# Fitting a minibinder to a hydrophobic site on a GNAT acetyltransferase

A site made mostly of leucine, isoleucine and phenylalanine offers few charges or hydrogen bonds to steer a partner into place. A binder has to shield these oily side chains from water while following the contours of the surface they form. That is the problem posed here by a GNAT family acetyltransferase from Rossellomorea, paired with a 65-residue minibinder. Every structure and effect described is a computational prediction, with no binding measured.

Target sequence: MAIRTPRPTDRAALHGFFRLVIEDTYRKEGIAHLVDDMEEEIRYKKSLLQRQGEERFFLLAERGAQIIATIEYGPASELIVDLTSGAYRGIPEVGTVFVHPDHQRIGVGTLMVNAMLLILLGRGVETFCLDSGYARAQTVWKKRFGEPDHRFIDHWGEGMNHLIWKRSVRSQIVF

Starting binder: MNYNEKLLAYLEKDGSPKAQKYYILIELIGGDNLEASEWIIEKFLPKKQKKYFQKELKEYVRSRQ

Predicted starting complex, target first:
């Protein structure tokens, strides 16, 4: 397994990977019927990838020719900025932490987060934020980062909260 | 060999699951990511190897200046 930045030739495979993971997430969350929302999220992740090397920095993990994970950082999303009333403008957001469904039980997601935080450490970034509206991801992030700094109850509908964390880069690198 | 190449060789020879993860991370960040490399050396190497690689890292920094 190797971790690297995407090349232009990875674009089609990454697009397929985003679809695979987002579709799997929607199924596991019981919201696969929200097709328009799912397609909008896929388009959004593709748009972030278009900014790779500009305002976005992606990493991918590969095993052989197969992409098995991604992570990226960039400017905090307008959703985060709006929900925090502007307070998080200028705080880098870590997101698109995707792991191939067949590889989720072997610690790849933890490795990808550690890889990105080490990159941020070397780039002098002291603080980052991240968010999730998905229950399974929220469980993972609560276990890794503790309780969120912001909770927006029912933001996406009854029982569908949005959570936001702000964390120190240095304190969050763990193995 | 500079500190980065020596560190990769050490981690490859160790071969433990933890060393394999550090190998991937060190290869990714590269030798010029000094703060991340220093952090890995400080936090995760045994005392004797830590001292050795801290010295090698300082020598690498001097050679760039």
């Amino acid at each position: 397994m190797a971790i690297r930045t995407p090349r232009p030739t990875d674009r089609a495979a990454l697009h397929g990977f985003f679809r695979l993971v987002i579709e799997d997430t929607y199924r596991k969350e019981g919201i696969a019927h929200l097709v328009d929302d799912m397609e909008e999220e896929i388009r959004y992740k593709k748009s972030l990838l278009q900014r790779q090397g500009e305002e976005r920095f992606f990493l991918l993990a590969e095993r052989g020719a197969q992409i098995i994970a991604t992570i990226e950082y960039g400017p905090a999303s307008e959703l985060i900025v709006d929900l925090t009333s502007g307070a998080y403008r200028g705080i880098p957001e870590v997101g698109t932490v995707f792991v191939h469904p067949d590889h989720q039980r072997i610690g790849v997601g933890t490795l990808m987060v550690n890889a990105m935080l080490l990159i941020l450490l070397g780039r002098g970034v002291e603080t980052f934020c991240l968010d999730s509206g998905y229950a399974r991801a929220q469980t993972v992030w609560k276990k890794r980062f503790g309780e969120p700094d912001h909770r927006f109850i029912d933001h996406w509908g009854e029982g569908m909260n949005h959570l936001i964390w702000k964390r120190s880069v240095r304190s969050q690198i763990v193995f | 060999m500079n500190y980065n190449e020596k560190l990769l060789a050490y981690l490859e020879k160790d071969g433990s699951p933890k060393a394999q993860k550090y190998y991937i991370l060190i290869e990714l960040i590269g030798g010029d990511n000094l703060e991340a490399s220093e952090w890995i050396i400080e936090k995760f190497l045994p005392k004797k190897q830590k001292k050795y690689f801290q010295k090698e890292l300082k020598e690498y920094v001097r050679s760039r200046q």

The binder presents its second and third helices to the target. On helix 2, Tyr22, Ile24, Leu25 and Leu28 cover a patch formed by target Ile3, Leu59, Leu111, Ala115, Leu118 and Phe175. On helix 3, Glu35, Ala36, Trp39 and Ile40 meet target Leu118, Leu121, Arg170 and Ile173.

All mutations are in the binder. Each variant is built from and compared with the parent, meaning the best design up to that point.

## p.Glu35Tyr

The p.Glu35Tyr variant ranks far worse than the starting design. In the parent, this helix 3 glutamate rests against target Leu121 and forms a salt bridge with target Arg170. With tyrosine, the binder cannot be placed reliably. Losing the negative charge opposite the arginine is a likely cause.

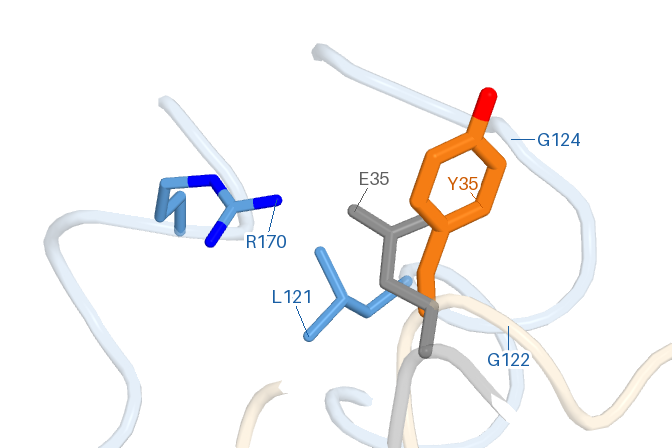
Close-up of p.Glu35Tyr near target Leu121 and Arg170, with the old side chain gray, the new one orange and target residues blue. Dashes in these pictures mark polar contacts in a single prediction; the text counts only contacts that most of the models share.

## p.Glu35Ile

Predicted binding is also weaker with p.Glu35Ile, and the binder's position is again uncertain. Isoleucine could in principle suit target Leu121, but it cannot pair with target Arg170. Hydrophobic surface, whether aromatic or aliphatic, seems a poor exchange for the salt bridge.

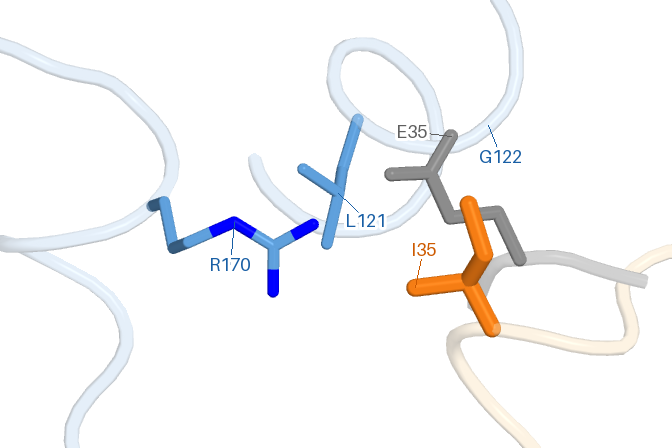
The p.Glu35Ile mutation beside target Leu121, Gly122 and Arg170.

## p.Asn33Arg

The predicted effect of p.Asn33Arg is strongly negative. Asn33 lies in the loop between binder helices 2 and 3, where it only grazes target Leu118, Ile119 and Gly122. The variant yields no dependable complex. A long, charged side chain may be hard to accommodate beside that nonpolar surface, although such faint original contacts explain little.

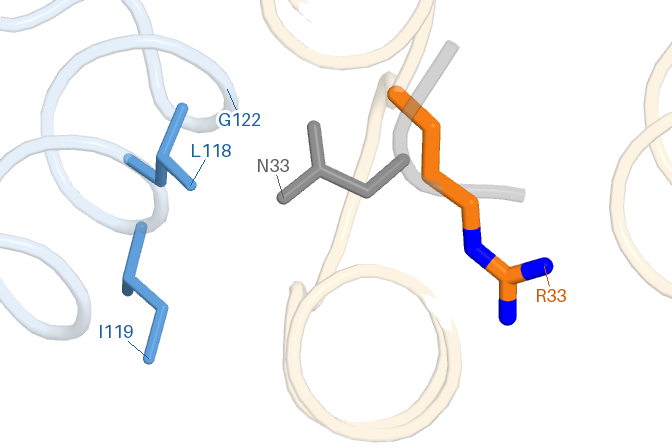
The p.Asn33Arg mutation with target Leu118, Ile119 and Gly122.

## p.Leu28Ile

The p.Leu28Ile variant underperforms the parent in silico. From helix 2, binder Leu28 nestles among target Ile3, Leu59 and Ala115, whereas the isoleucine version has no trustworthy placement. These side chains are equal in size and similarly hydrophobic, so shape probably matters: isoleucine branches closer to the backbone.

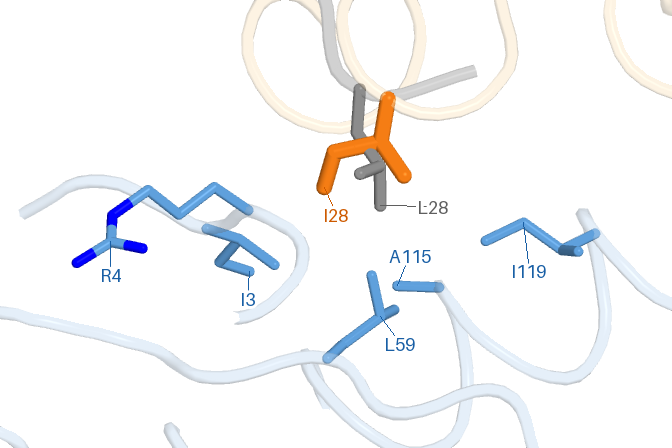
The p.Leu28Ile mutation among target Ile3, Leu59 and Ala115.

## p.Ala36Lys

Introducing p.Ala36Lys is expected to hurt considerably. The methyl group of binder Ala36, on helix 3, sits directly against target Leu118. Lysine leaves the arrangement of the two proteins unresolved, plausibly because it brings both length and charge into a tight, nonpolar space.

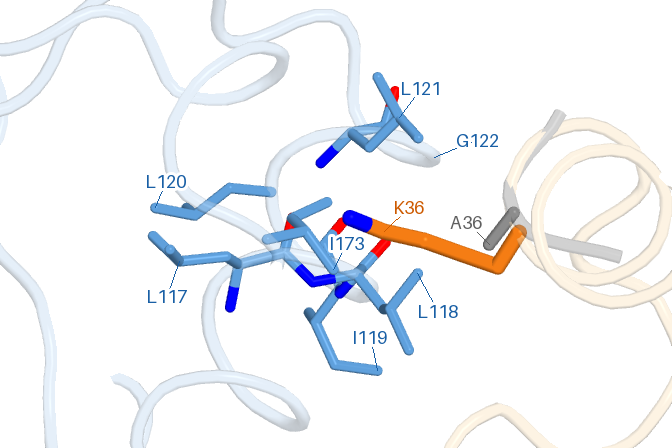
The p.Ala36Lys variant laid onto the parent's pose, with target Leu118, Leu121 and their neighbours.

## p.Ala36Leu

With p.Ala36Leu, the design again ranks far worse. Leucine is a reasonable chemical match for target Leu118, yet no reliable complex emerges. Since charged and nonpolar replacements both fare badly, the likely constraint is room, with alanine letting the helix approach closely.

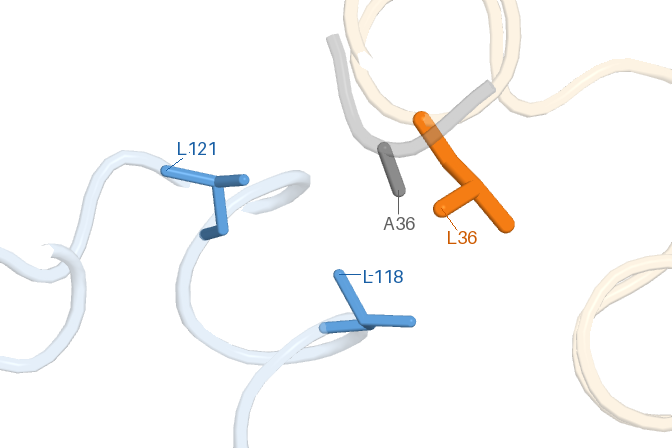
The p.Ala36Leu mutation next to target Leu118 and Leu121.

## p.Trp39Phe

The p.Trp39Phe variant outperforms the parent in silico by a wide margin. On helix 3, tryptophan contacts target Leu118, Leu121, Arg170 and Ile173. Phenylalanine keeps all of these except Leu118, while binder Ile24 gains a contact with target Met1.

The smaller ring remains aromatic and hydrophobic, and it may let both helices settle more comfortably, though the contacts alone do not account for so large an effect. This variant becomes the parent.

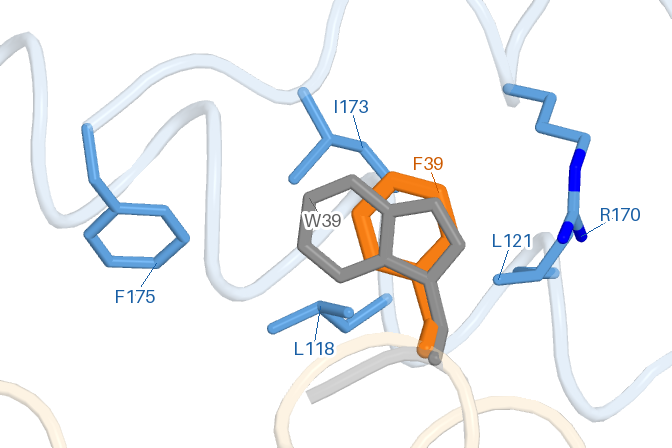
The p.Trp39Phe mutation among target Leu118, Leu121, Arg170 and Ile173.

## p.Lys21Glu

The charge reversal p.Lys21Glu weakens predicted binding. Binder Lys21, on helix 2, lies against target Leu111, but glutamate hardly reaches it, and binder Ile24 loses target Met1. Lysine carries a long hydrocarbon stem beneath its charge, which probably covers the leucine better than the shorter glutamate can.

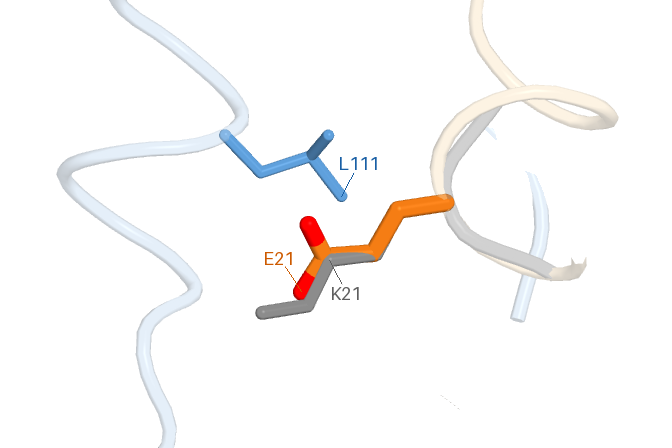
The p.Lys21Glu mutation beside target Leu111.

## p.Leu28Tyr

Predicted binding is much weaker with p.Leu28Tyr. Tyrosine retains target Ile3 and Leu59 and extends to target Arg4 and Ile119, but gives up leucine's contact with target Ala115. A large ring with a polar tip appears to fit this hydrophobic spot poorly, despite its longer reach.

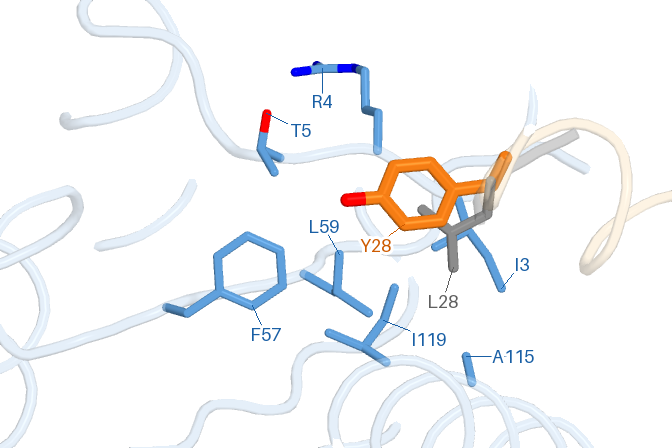
The p.Leu28Tyr mutation with target Ile3, Arg4, Leu59, Ala115 and Ile119.

## p.Leu25Phe

The p.Leu25Phe variant ranks far worse than the parent. Binder Leu25 occupies a central position on helix 2, touching target Leu111, Ala115, Leu118 and Phe175. Phenylalanine preserves these and adds target Asn114, while binder Ile24 separates from target Met1. One reading is that extra bulk in the middle of the interface disturbs the fit around it.

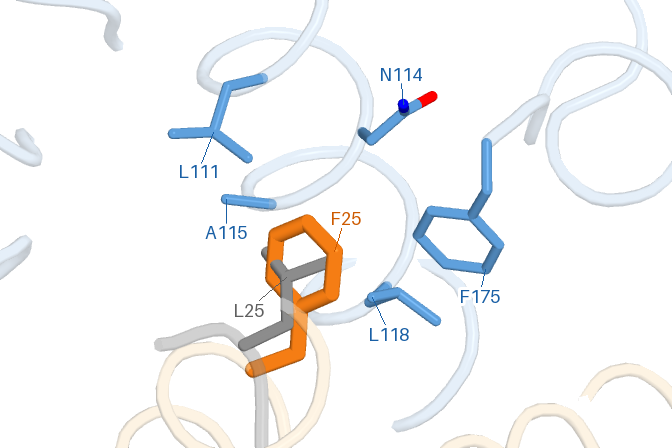
The p.Leu25Phe mutation among target Leu111, Asn114, Ala115, Leu118 and Phe175.

## p.Glu35Tyr in the Phe39 parent

On the parent that carries Phe39, p.Glu35Tyr once more has a strongly negative predicted effect. Glutamate's contact with target Leu121 and its salt bridge to target Arg170 give way to an ill-defined complex. Seeing this in both backgrounds supports the inference that the charge pair matters.

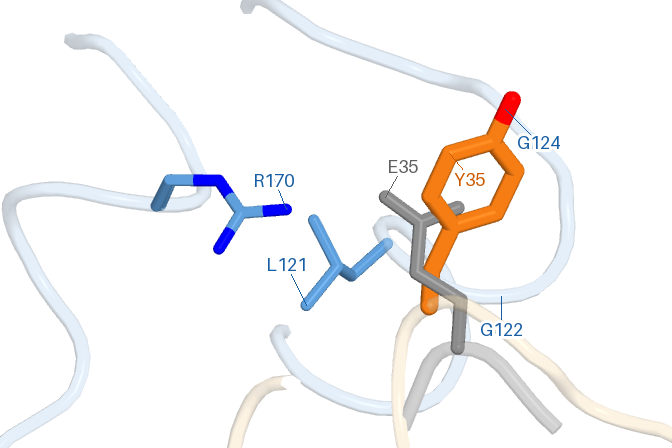
The p.Glu35Tyr mutation with target Leu121, Gly122, Gly124 and Arg170.

## p.Leu25Asp

In silico, p.Leu25Asp underperforms severely. Leucine spans target Leu111, Ala115, Leu118 and Phe175, but with aspartate the binder finds no credible position. Burying a carboxylate here would mean stripping away its water without supplying a compensating charge. Together with the phenylalanine result, this suggests that both leucine's size and its hydrophobicity count.

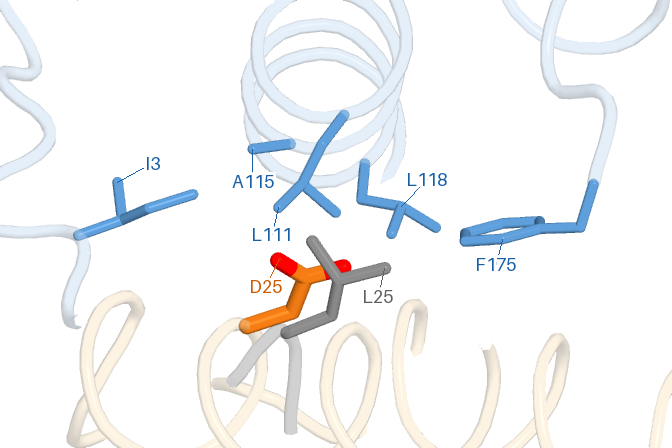
The p.Leu25Asp variant superimposed on the parent's pose, with target Leu111, Ala115, Leu118 and Phe175.

## p.Ile29Met

The p.Ile29Met mutation is expected to hurt. On helix 2, isoleucine only brushes target Leu118 and Ile119, and methionine makes fuller contact with both. Elsewhere, binder Ile24 gains target Leu111, but binder Leu28 loses target Ala115. Closer packing at one position may therefore come at the expense of a neighbour's fit.

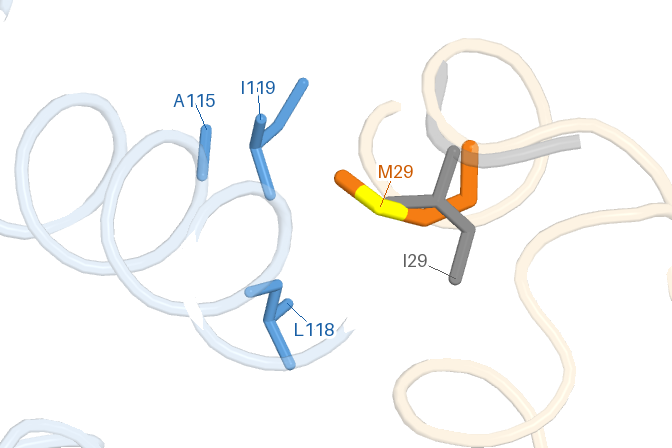
The p.Ile29Met mutation near target Ala115, Leu118 and Ile119.

## p.Leu28Asp

With p.Leu28Asp, the design ranks far worse. The leucine that meets target Ile3, Leu59 and Ala115 becomes a short, charged residue, and no reliable binding geometry is predicted. Aspartate probably underfills the space and is costly to remove from water.

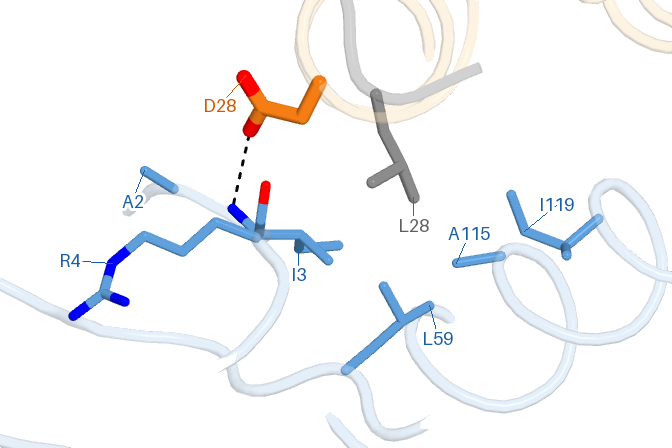
The p.Leu28Asp mutation among target Ile3, Arg4, Leu59 and Ala115.

## p.Ile24Met

The predicted effect of p.Ile24Met is negative. In the parent, this helix 2 isoleucine touches target Met1 and Ile3. Methionine keeps only the first, and binder Leu28 also loses target Ala115. The compact, branched isoleucine may seat the helix against the target's first strand better than a flexible chain does.

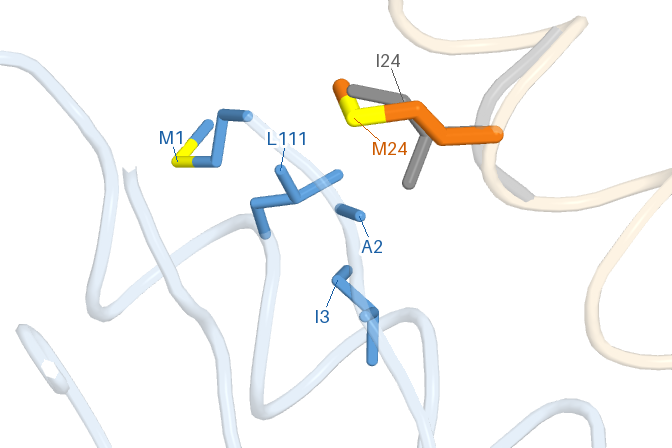
The p.Ile24Met mutation beside target Met1, Ile3 and Leu111.

## p.Leu28Phe

The p.Leu28Phe variant has weaker predicted binding than the parent. Phenylalanine keeps target Ile3, Leu59 and Ala115 and adds target Arg4 and Ile119, while binder Ile24 picks up target Leu111. These gains do not explain the outcome. Since isoleucine, tyrosine and aspartate also rank below leucine here, its particular shape seems to matter more than the extent of contact.

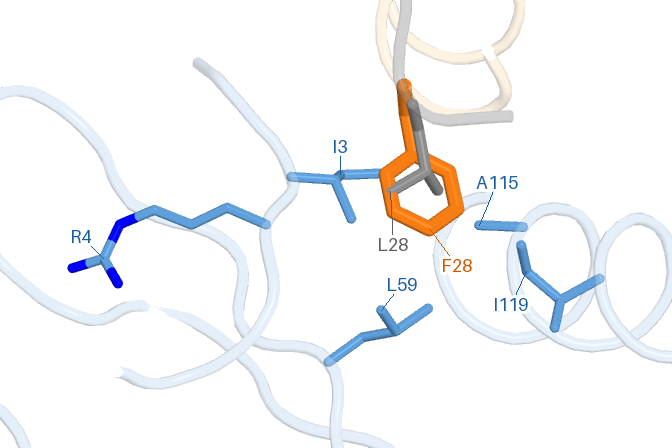
The p.Leu28Phe mutation with target Ile3, Arg4, Leu59, Ala115 and Ile119.

## p.Tyr22Leu

Predicted binding is stronger with p.Tyr22Leu. At this helix 2 position, both tyrosine and leucine lie against target Phe175, and in the variant binder Lys21 reaches that ring too. Leucine may supply the necessary hydrophobic surface while leaving more room around it. The mutation is carried forward alongside p.Trp39Phe.

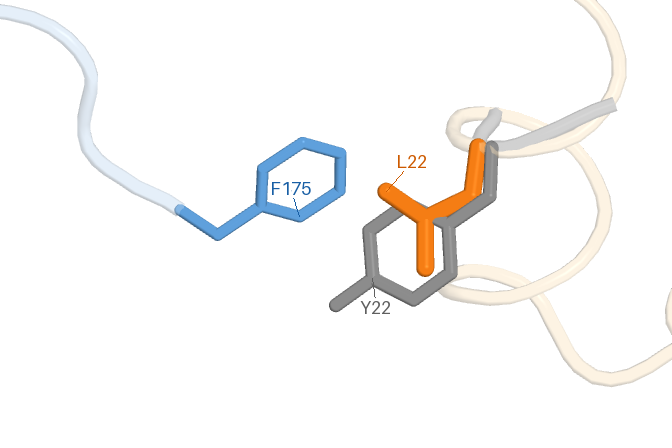
The p.Tyr22Leu mutation next to target Phe175.

## p.Phe44Gly

The p.Phe44Gly variant ranks better than the parent. On helix 3, phenylalanine contacts target Ile173, Val174 and Phe175, whereas glycine has only a glancing contact with the last. Other contacts shift: binder Phe39 and Ile40 now meet target Phe175, binder Lys21 leaves it, and binder Leu25 gains target Asn114.

Glycine usually destabilizes a helix, but removing the bulky ring may let target Phe175 settle among other binder side chains. This variant becomes the parent.

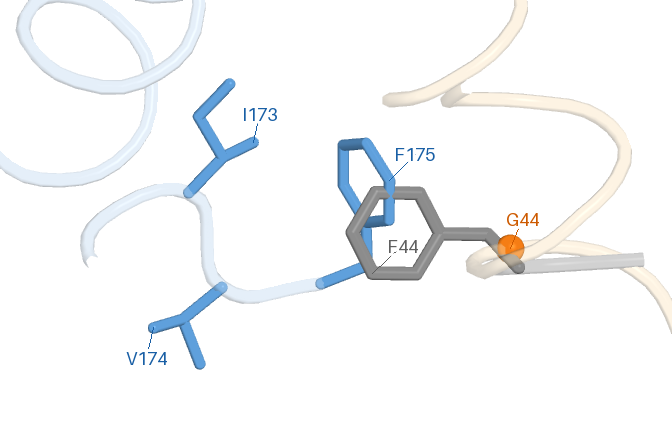
The p.Phe44Gly mutation with target Ile173, Val174 and Phe175.

## p.Leu22Glu

The p.Leu22Glu mutation is expected to hurt greatly. Binder Leu22 rests on target Phe175, and with glutamate there the complex can no longer be modelled with confidence. Tyrosine and leucine both offer that ring a broad nonpolar surface, which a charged side chain probably cannot replace. The parent keeps Leu22.

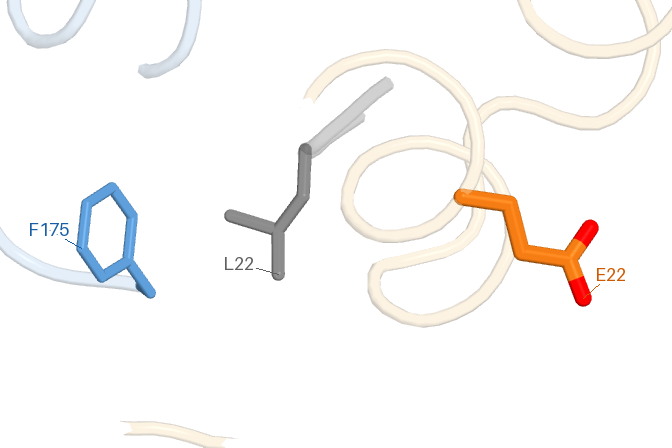
The p.Leu22Glu variant overlaid on the parent's pose, beside target Phe175.

## p.Tyr22Leu/p.Trp39Phe/p.Phe44Gly

The best design overall is p.Tyr22Leu/p.Trp39Phe/p.Phe44Gly. It ranks far better than the starting binder, and its interface is predicted with confidence. Each retained mutation replaces a large aromatic residue with a smaller residue.

Final binder: MNYNEKLLAYLEKDGSPKAQKLYILIELIGGDNLEASEFIIEKGLPKKQKKYFQKELKEYVRSRQ

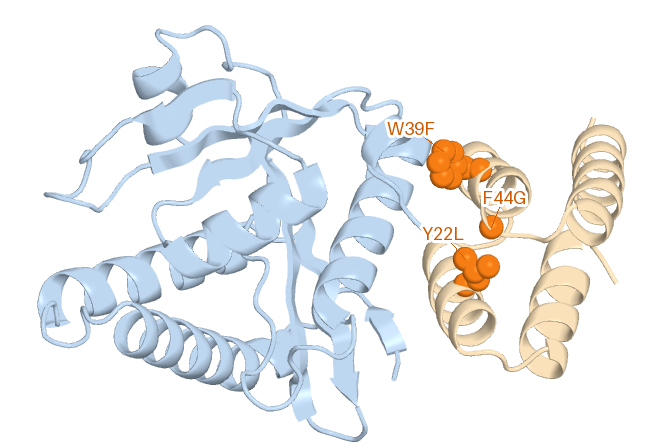
The whole final complex, with the target pale blue, the binder pale orange and the side chains that differ from the start as orange spheres.

## What this target wants from a binder

On binder helix 2, the predictions favor medium-sized aliphatic side chains. Leu25 covers the centre of the site around target Leu111, Ala115 and Leu118. Binder Leu28 fits among target Ile3, Leu59 and Ala115, while binder Ile24 covers target Met1, Ile3 and Leu111. Beside them, lysine is preferred to glutamate at binder position 21, and isoleucine to methionine at 29.

On helix 3, they favor glutamate at 35 to pair with target Arg170, a small residue at 36 against target Leu118, and phenylalanine over tryptophan at 39, next to target Leu121 and Ile173. Target Phe175 appears best served by leucine at binder position 22 and free space at 44. In the final model, its ring is surrounded by binder Lys18, Leu22, Leu25, Phe39, Ile40 and Lys43.

The predictions argue against acidic residues at binder positions 22, 25 and 28, aromatic rings at 25 and 28, arginine at 33, loss of the charge at 35 and added bulk at 36. Larger side chains often touch more of this target and still rank worse, so the favored binder is one whose hydrophobic face matches the site's shape without crowding it.